A nanobody against holo-[acyl-carrier-protein] synthase

The target is holo-[acyl-carrier-protein] synthase from Proteocatella, an enzyme that attaches the phosphopantetheine arm to acyl carrier protein.

Target sequence: MAVFGVGTDIIEIERISDILSRGDRFLDRVLTANEREYLRERGMKHESVASMWCAKEAVAKALGTGIRGFEMKDIEIIHDDLGKPAVLLHSGASETAERLGAGSILLSISHCRQYAVAMCVIEKREGAL

Starting nanobody: QVQLQESGGGLVQAGGSLRLSCAASGTTFRTNYVGWYRQAPGKEREFVAAIFGRRTINYADSVKGRFTISRDNAKNTVYLQMNSLKPEDTAVYYCAVQEAREANINRPAYWGQGTQVTVSS

Predicted structure:
């Protein structure tokens, strides 16, 4: 299976803490309703918010376009019953991925006390070409 | 092999309700994105609703507030409760499973055979 792209992101959890201390606009612009509920159930812990941000950034980097033609909210981080993360693309992000031939998206997320990190691998769409 | 069996379709008057069921074998709904799609005569199949994990639920704008998706993991079954039905909801309704790696909600891997829903005016 050929690789379309890879992306990684790392952020200091304290930077997320600082952003959240300034109000709710970050959450409103970046998170879907499903993501907010997921985080609320986890106590809105800053490491969890940072992890989700890192995941979205890693996906955007793996697409190779940055945030062009879509918003961070268009990259949704979802979790199965076992807590395994996965990615659902909406609107402009989905359109960008289809146009570029991006296929399956694989995501790994981790954090320690000070940092959150995510890695994303996108496979090429299995091609008729 | 994955098999999906829809049930619960039928004829109903506008304003009425139906509950669709989708039972699965050969796969589990716990780790997959599972949803309902519909196809009206002469139209392309369109997304209706889907559920992933315990909290990720998505609806098409045309059905928000009227339709509710739910699942029963013990029965490996997904439900679509359809309320306030309109004639434009008339379609064949399909249950479908999307692999967790697939990020496009419009690319399910497995489809059921469909169940007809007809809403008369």
């Amino acid at each position: 299976m050929a690789v379309f792209g890879v992306g990684t992101d790392i952020i200091e959890i304290e930077r997320i803490s600082d952003i959240l201390s300034r109000g709710d606009r970050f959450l409103d612009r970046v998170l879907t309703a499903n993501e907010r509920e997921y985080l609320r159930e986890r106590g809105m812990k800053h490491e969890s918010v940072a992890s989700m941000w890192c995941a979205k950034e890693a996906v955007a980097k793996a697409l190779g376009t940055g945030i062009r033609g879509f918003e961070m909210k268009d990259i949704e981080i979802i979790h199965d019953d076992l807590g395994k993360p996965a990615v659902l693309l909406h609107s402009g992000a989905s359109e960008t991925a289809e146009r570029l031939g991006a296929g399956s998206i694989l995501l790994s997320i981790s954090h320690c006390r000070q940092y959150a990190v995510a890695m994303c691998v996108i496979e090429k769409r299995e091609g008729a070409l | 092999q994955v098999q999906l069996q829809e049930s619960g379709g039928g004829l109903v008057q506008a304003g009425g309700s139906l509950r669709l069921s989708c039972a699965a074998s050969g796969t589990t709904f716990r780790t997959n994105y599972v949803g309902w799609y519909r196809q009206a005569p002469g139209k392309e199949r369109e997304f209706v609703a889907a559920i992933f994990g315990r909290r990720t639920i998505n609806y098409a704008d045309s059905v928000k507030g009227r339709f509710t998706i739910s699942r029963d993991n013990a029965k490996n079954t997904v439900y679509l409760q359809m309320n306030s039905l309109k004639p434009e909801d008339t379609a064949v309704y399909y249950c479908a499973v999307q692999e967790a790696r697939e990020a496009n909600i419009n690319r399910p891997a497995y489809w059921g055979q469909g169940t007809q829903v007809t809403v008369s005016s």

The site spans several strands, their flanking helices and a loop. It offers hydrophobic side chains (target I78, L88, L89, I105) among acidic ones (target E41, D80, D81, E98). Numbering is sequential along each chain, not by an antibody scheme. All structures and binding effects here are computed, not measured. The starting nanobody is the initial lead.

1. G53Y/E102L. G53 in CDR2 grazes target H79, D80 and D81, while E102 in CDR3 forms a salt bridge with target R125. The mutant is predicted to bind far more weakly than the current lead. No reliable pose emerges, so the contacts cannot say which replacement is responsible.

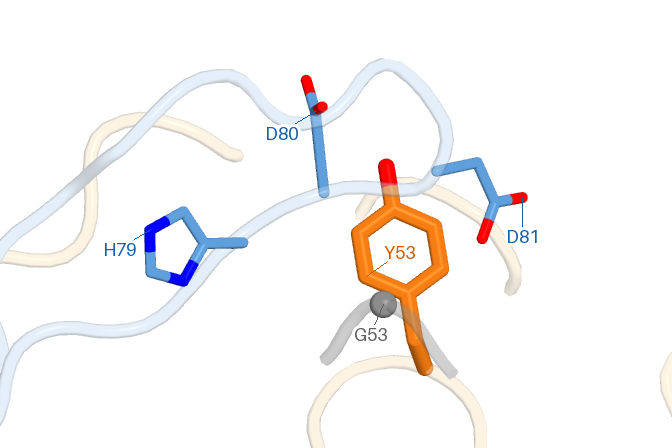
G53Y beside target H79, D80 and D81, with the old side chain gray, the new one orange and target residues blue. The close-ups each come from a single predicted structure, whose polar contacts are dashed; the description keeps to bonds found in a majority of the models.

2. F52Y/A103G. F52 in CDR2 lies against target I78, H79, D80 and A86; A103 in CDR3 touches target L89 and I105. The pair leaves a much weaker predicted binder. Y52 loses target A86, and G103 keeps only its backbone hydrogen bond to target L89. Lost packing may explain it, though the replacements cannot be separated.

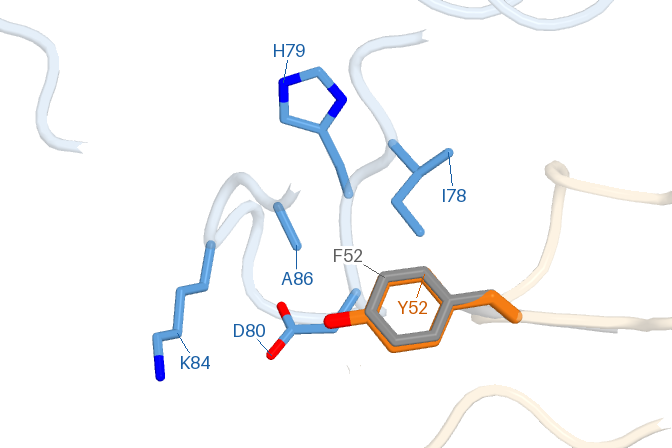
F52Y with target I78, H79, D80, K84 and A86.

3. R55K. R55 in CDR2 both rests against target E41 and forms a salt bridge with it. The replacement lowers predicted affinity. Lysine keeps the salt bridge but not the packing, and binder R30 lets go of target D81. Positive charge alone is apparently not enough here.

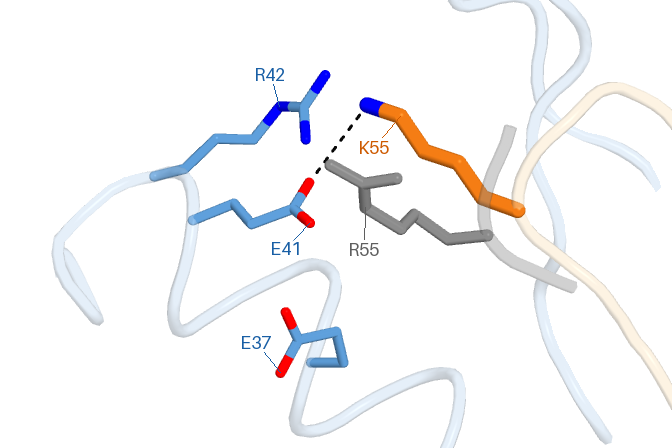
R55K with target E37, E41 and R42.

4. R54K/R55K/R107L. In CDR2, R54 brushes target D81 and R55 pairs with target E41; R107 in CDR3 pairs with target E98. Against the current lead, modelled binding is far weaker. The complex cannot be placed with confidence. Leucine cannot form R107's salt bridge, but its share of the loss is unknown.

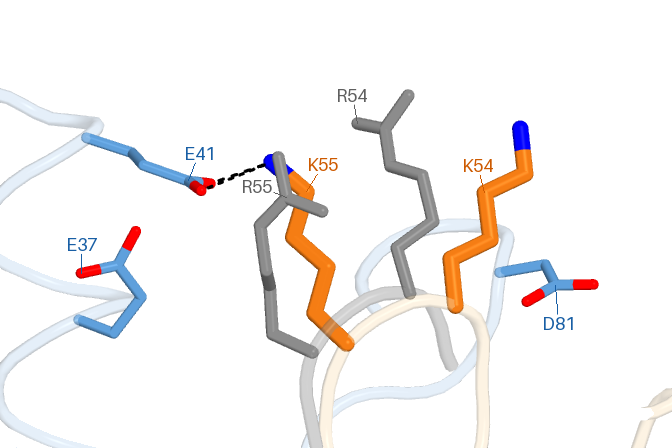
R54K and R55K with target E37, E41 and D81.

5. T31I/Y33L. In CDR1, T31 skims target D80 and L82, and Y33 covers target I78 and L88. The result is a weaker predicted binder. I31 finds no stable partner, L33 reaches only target L88, and the backbone hydrogen bond from binder R30 to target D81 disappears. Either replacement could be loosening CDR1.

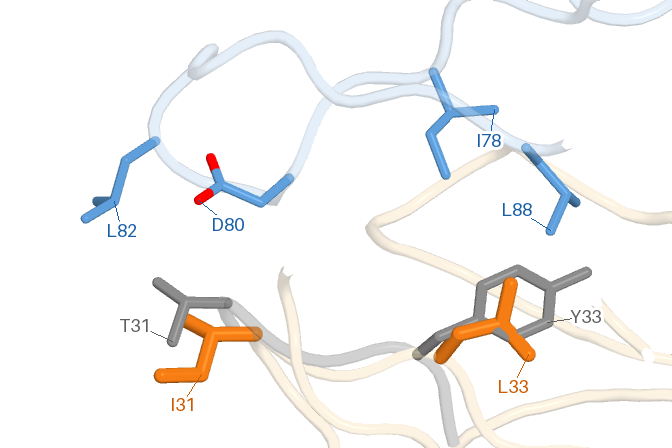
T31I and Y33L with target I78, D80, L82 and L88.

6. T31D. The same lightly engaged threonine, next to target D80 and L82, changes alone. Predicted affinity falls sharply. D31 makes no lasting contact, and binder R30 again loses its backbone bond. A carboxylate is probably unwelcome so near target D80 and D81.

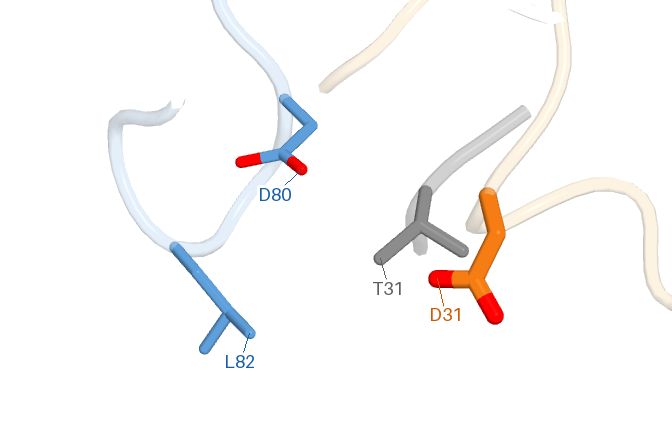
T31D with target D80 and L82.

7. T31N/R107H. T31 borders target D80 and L82; R107 pairs with target E98 and lies against the like-charged target R125. This mutant is expected to bind much more weakly. N31 only grazes the target, H107 trades the salt bridge for a hydrogen bond and packing, and R30's backbone bond goes. Both lost charge pairing and a disturbed CDR1 may contribute.

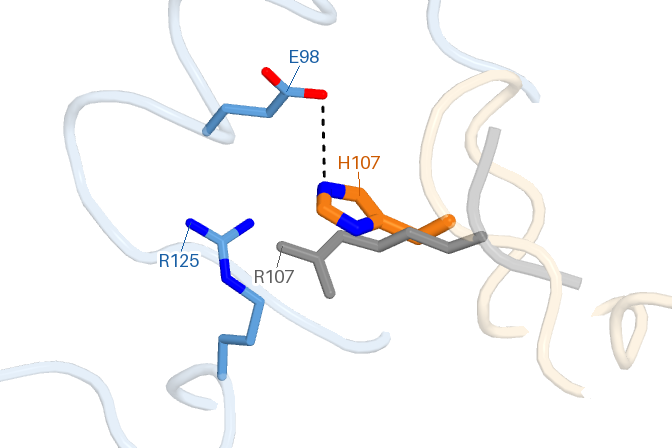
R107H with target E98 and R125.

8. T31H. An imidazole replaces the threonine at the edge of target D80 and L82. That makes a weaker binder in the model. H31 holds no steady contact, and R30's backbone bond is lost again. Threonine may matter more for shaping CDR1 than for anything it touches.

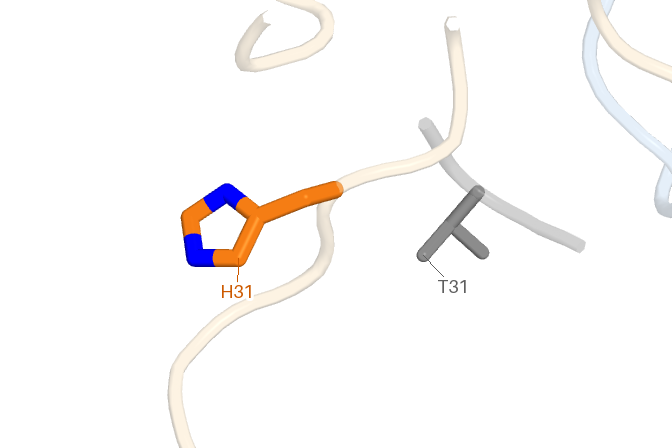
T31H, with the old binder laid onto the new pose and no target residue close enough to draw.

9. A103W. The alanine sets its methyl against target L89 and I105 and bonds to the L89 backbone. The replacement boosts predicted affinity and becomes the current lead. W103 keeps those contacts, extends to target S94, A97 and E98, and hydrogen-bonds to the backbone of target A102 and G103. The indole seems to fill space between helix and strand, outweighing contacts lost by binder E102, N104 and I105.

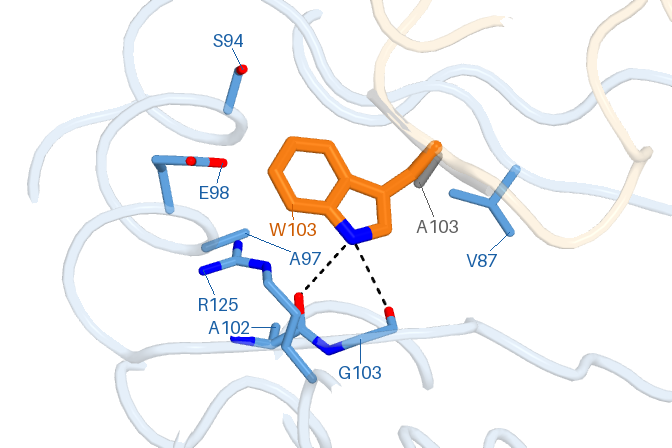
A103W with target V87, S94, A97, E98, A102, G103 and R125.

10. G53Y. The glycine that grazes target H79, D80 and D81 now changes alone. Compared with the current lead, predicted binding is far weaker. Y53 leans on target D81, but framework R71 loses its salt bridge to that residue, and binder F52 and R55 lose packing. The ring probably crowds CDR2 out of position.

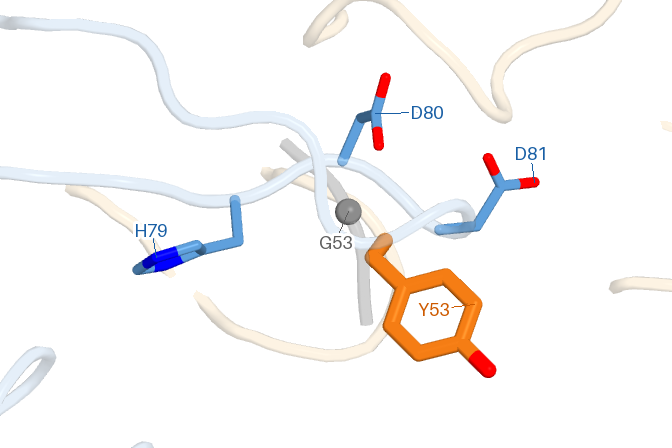
G53Y with target H79, D80 and D81.

11. R55H/N58H. In CDR2, R55 pairs with target E41, while N58 hardly reaches target N34, E76 and L88. The pair gives a stronger predicted binder and is carried forward. H55 nestles against target E37, Y38 and E41, hydrogen-bonding to E41, and H58 hydrogen-bonds to target N34 and E76. Compact polar rings appear to suit this surface, though neither earns the credit alone.

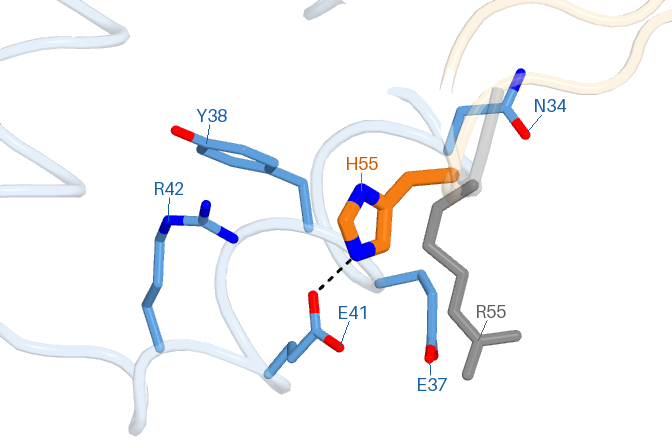
R55H with target N34, E37, Y38, E41 and R42.

12. R30L/H55N. R30 in CDR1 now holds target D81 by backbone bond, packing and salt bridge; H55 sits on target E37, Y38 and E41. Predicted affinity is essentially unchanged, and the current lead stays. L30 keeps the backbone bond and packing, while N55 keeps target Y38 and the E41 hydrogen bond. Those retained contacts may be the ones that matter.

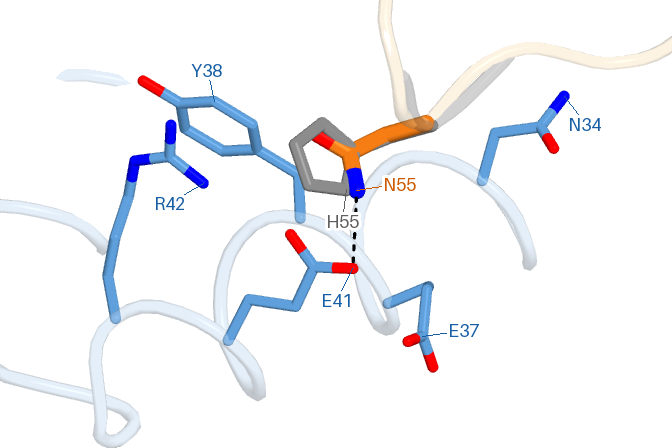
H55N with target N34, E37, Y38, E41 and R42.

13. R54D. This CDR2 arginine makes only glancing contact with target H79 and D81. The mutant is predicted to bind more weakly. D54 puts a negative charge close to target D81, so repulsion is the likely cause.

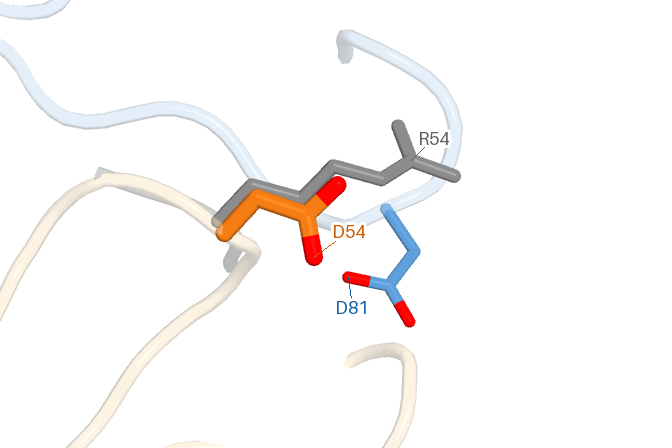
R54D with target D81.

14. F52Y/Q98L/R101N. F52 covers target I78, H79, D80 and A86. In CDR3, Q98 brushes target L88, and R101 lies on target S104 and L106, with a backbone bond to target I105. Together they make a stronger modelled binder, the new lead. Y52 loses target A86, L98 remains peripheral, and N101 keeps the backbone bond but loses target L106. Binder I105 regains target L88, yet the contacts do not readily explain the gain.

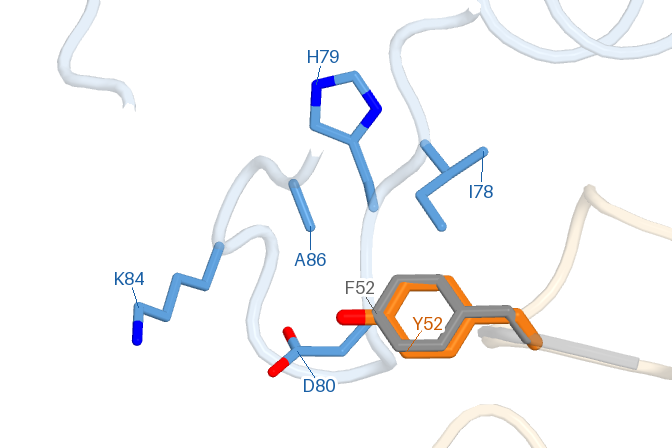
F52Y with target I78, H79, D80, K84 and A86.

15. T31H/Y52I. T31 now rests on target L82, and Y52 on target I78, H79 and D80. The replacements reduce predicted affinity. H31 gains a hydrogen bond to target D80, but I52 loses target H79, and binder T56 and I105 lose packing. A flat ring may fit position 52 better, although T31H was already unfavorable alone.

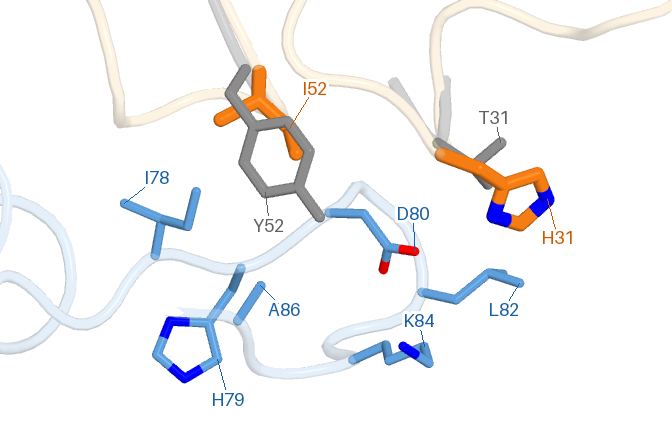
T31H and Y52I with target I78, H79, D80, L82, K84 and A86.

16. H55R/W103Y. H55 contacts target E37, Y38 and E41; W103 spans target L89, S94, A97, E98 and I105. Expected binding is weaker than the current lead's. R55 now scarcely touches the target. Y103 stays well packed and hydrogen-bonds to target E98 and R125, but loses target S94 and the bond to the target G103 backbone. Either change could be responsible.

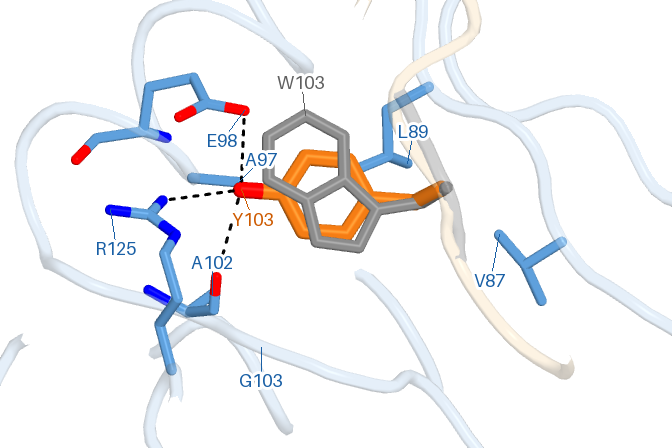
W103Y with target V87, L89, A97, E98, A102, G103 and R125.

17. G53Y/E102M. G53 still skirts target H79, D80 and D81, while E102 now only grazes target V87 and L88. This leaves a far weaker predicted binder. Y53 presses on target D80 and D81 and M102 on target G103 and S104, but binder R30 and T31 lose their hold. Crowding by the tyrosine is again the likely cause.

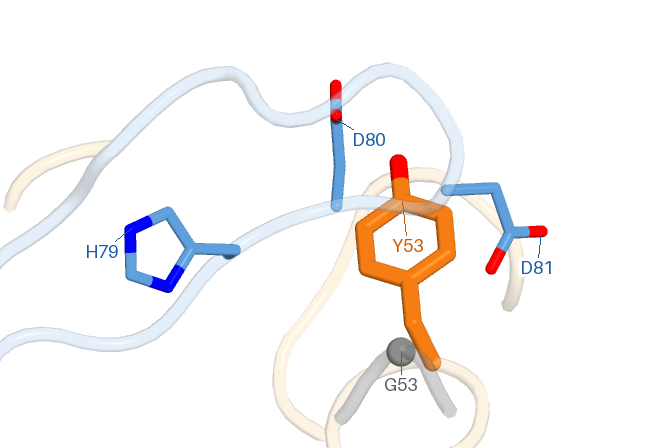
G53Y with target H79, D80 and D81.

The best design is mutant 14, which combines F52Y/R55H/N58H/Q98L/R101N/A103W. Its modelled interface is confident, and it is predicted to bind far better than the starting nanobody.

Final sequence: QVQLQESGGGLVQAGGSLRLSCAASGTTFRTNYVGWYRQAPGKEREFVAAIYGRHTIHYADSVKGRFTISRDNAKNTVYLQMNSLKPEDTAVYYCAVLEANEWNINRPAYWGQGTQVTVSS

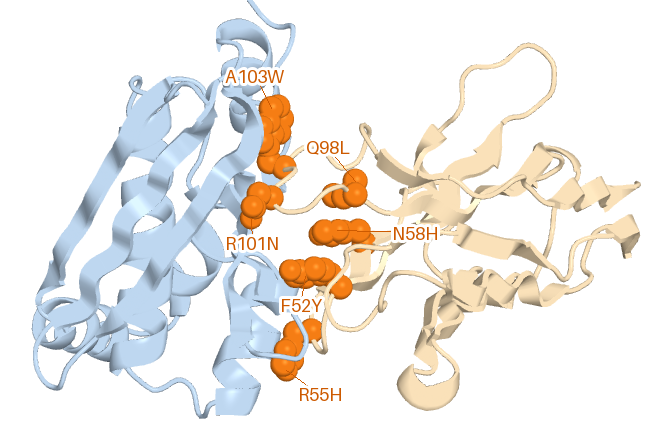
The final complex, with the target pale blue, the binder pale orange and side chains that differ from the start as orange spheres.

The predictions favor a large aromatic at binder position 103, where tryptophan reaches between target L89, A97, E98 and I105; it is the only improvement traced to a single replacement. They also favor aromatics at binder 33 and 52, over target L88 and I78, and compact hydrogen-bonding side chains at 55 and 58, facing target E41, N34 and E76. Those preferences rest on combined replacements, as does keeping binder R107 opposite target E98.

Backbone bonds from binder 30, 101 and 103 persist across different side chains, and framework R71 and N73 help hold target D81. Around that acidic loop, the predictions favor keeping binder T31 and G53, and avoiding bulk at 53 and negative charge at 31 or 54.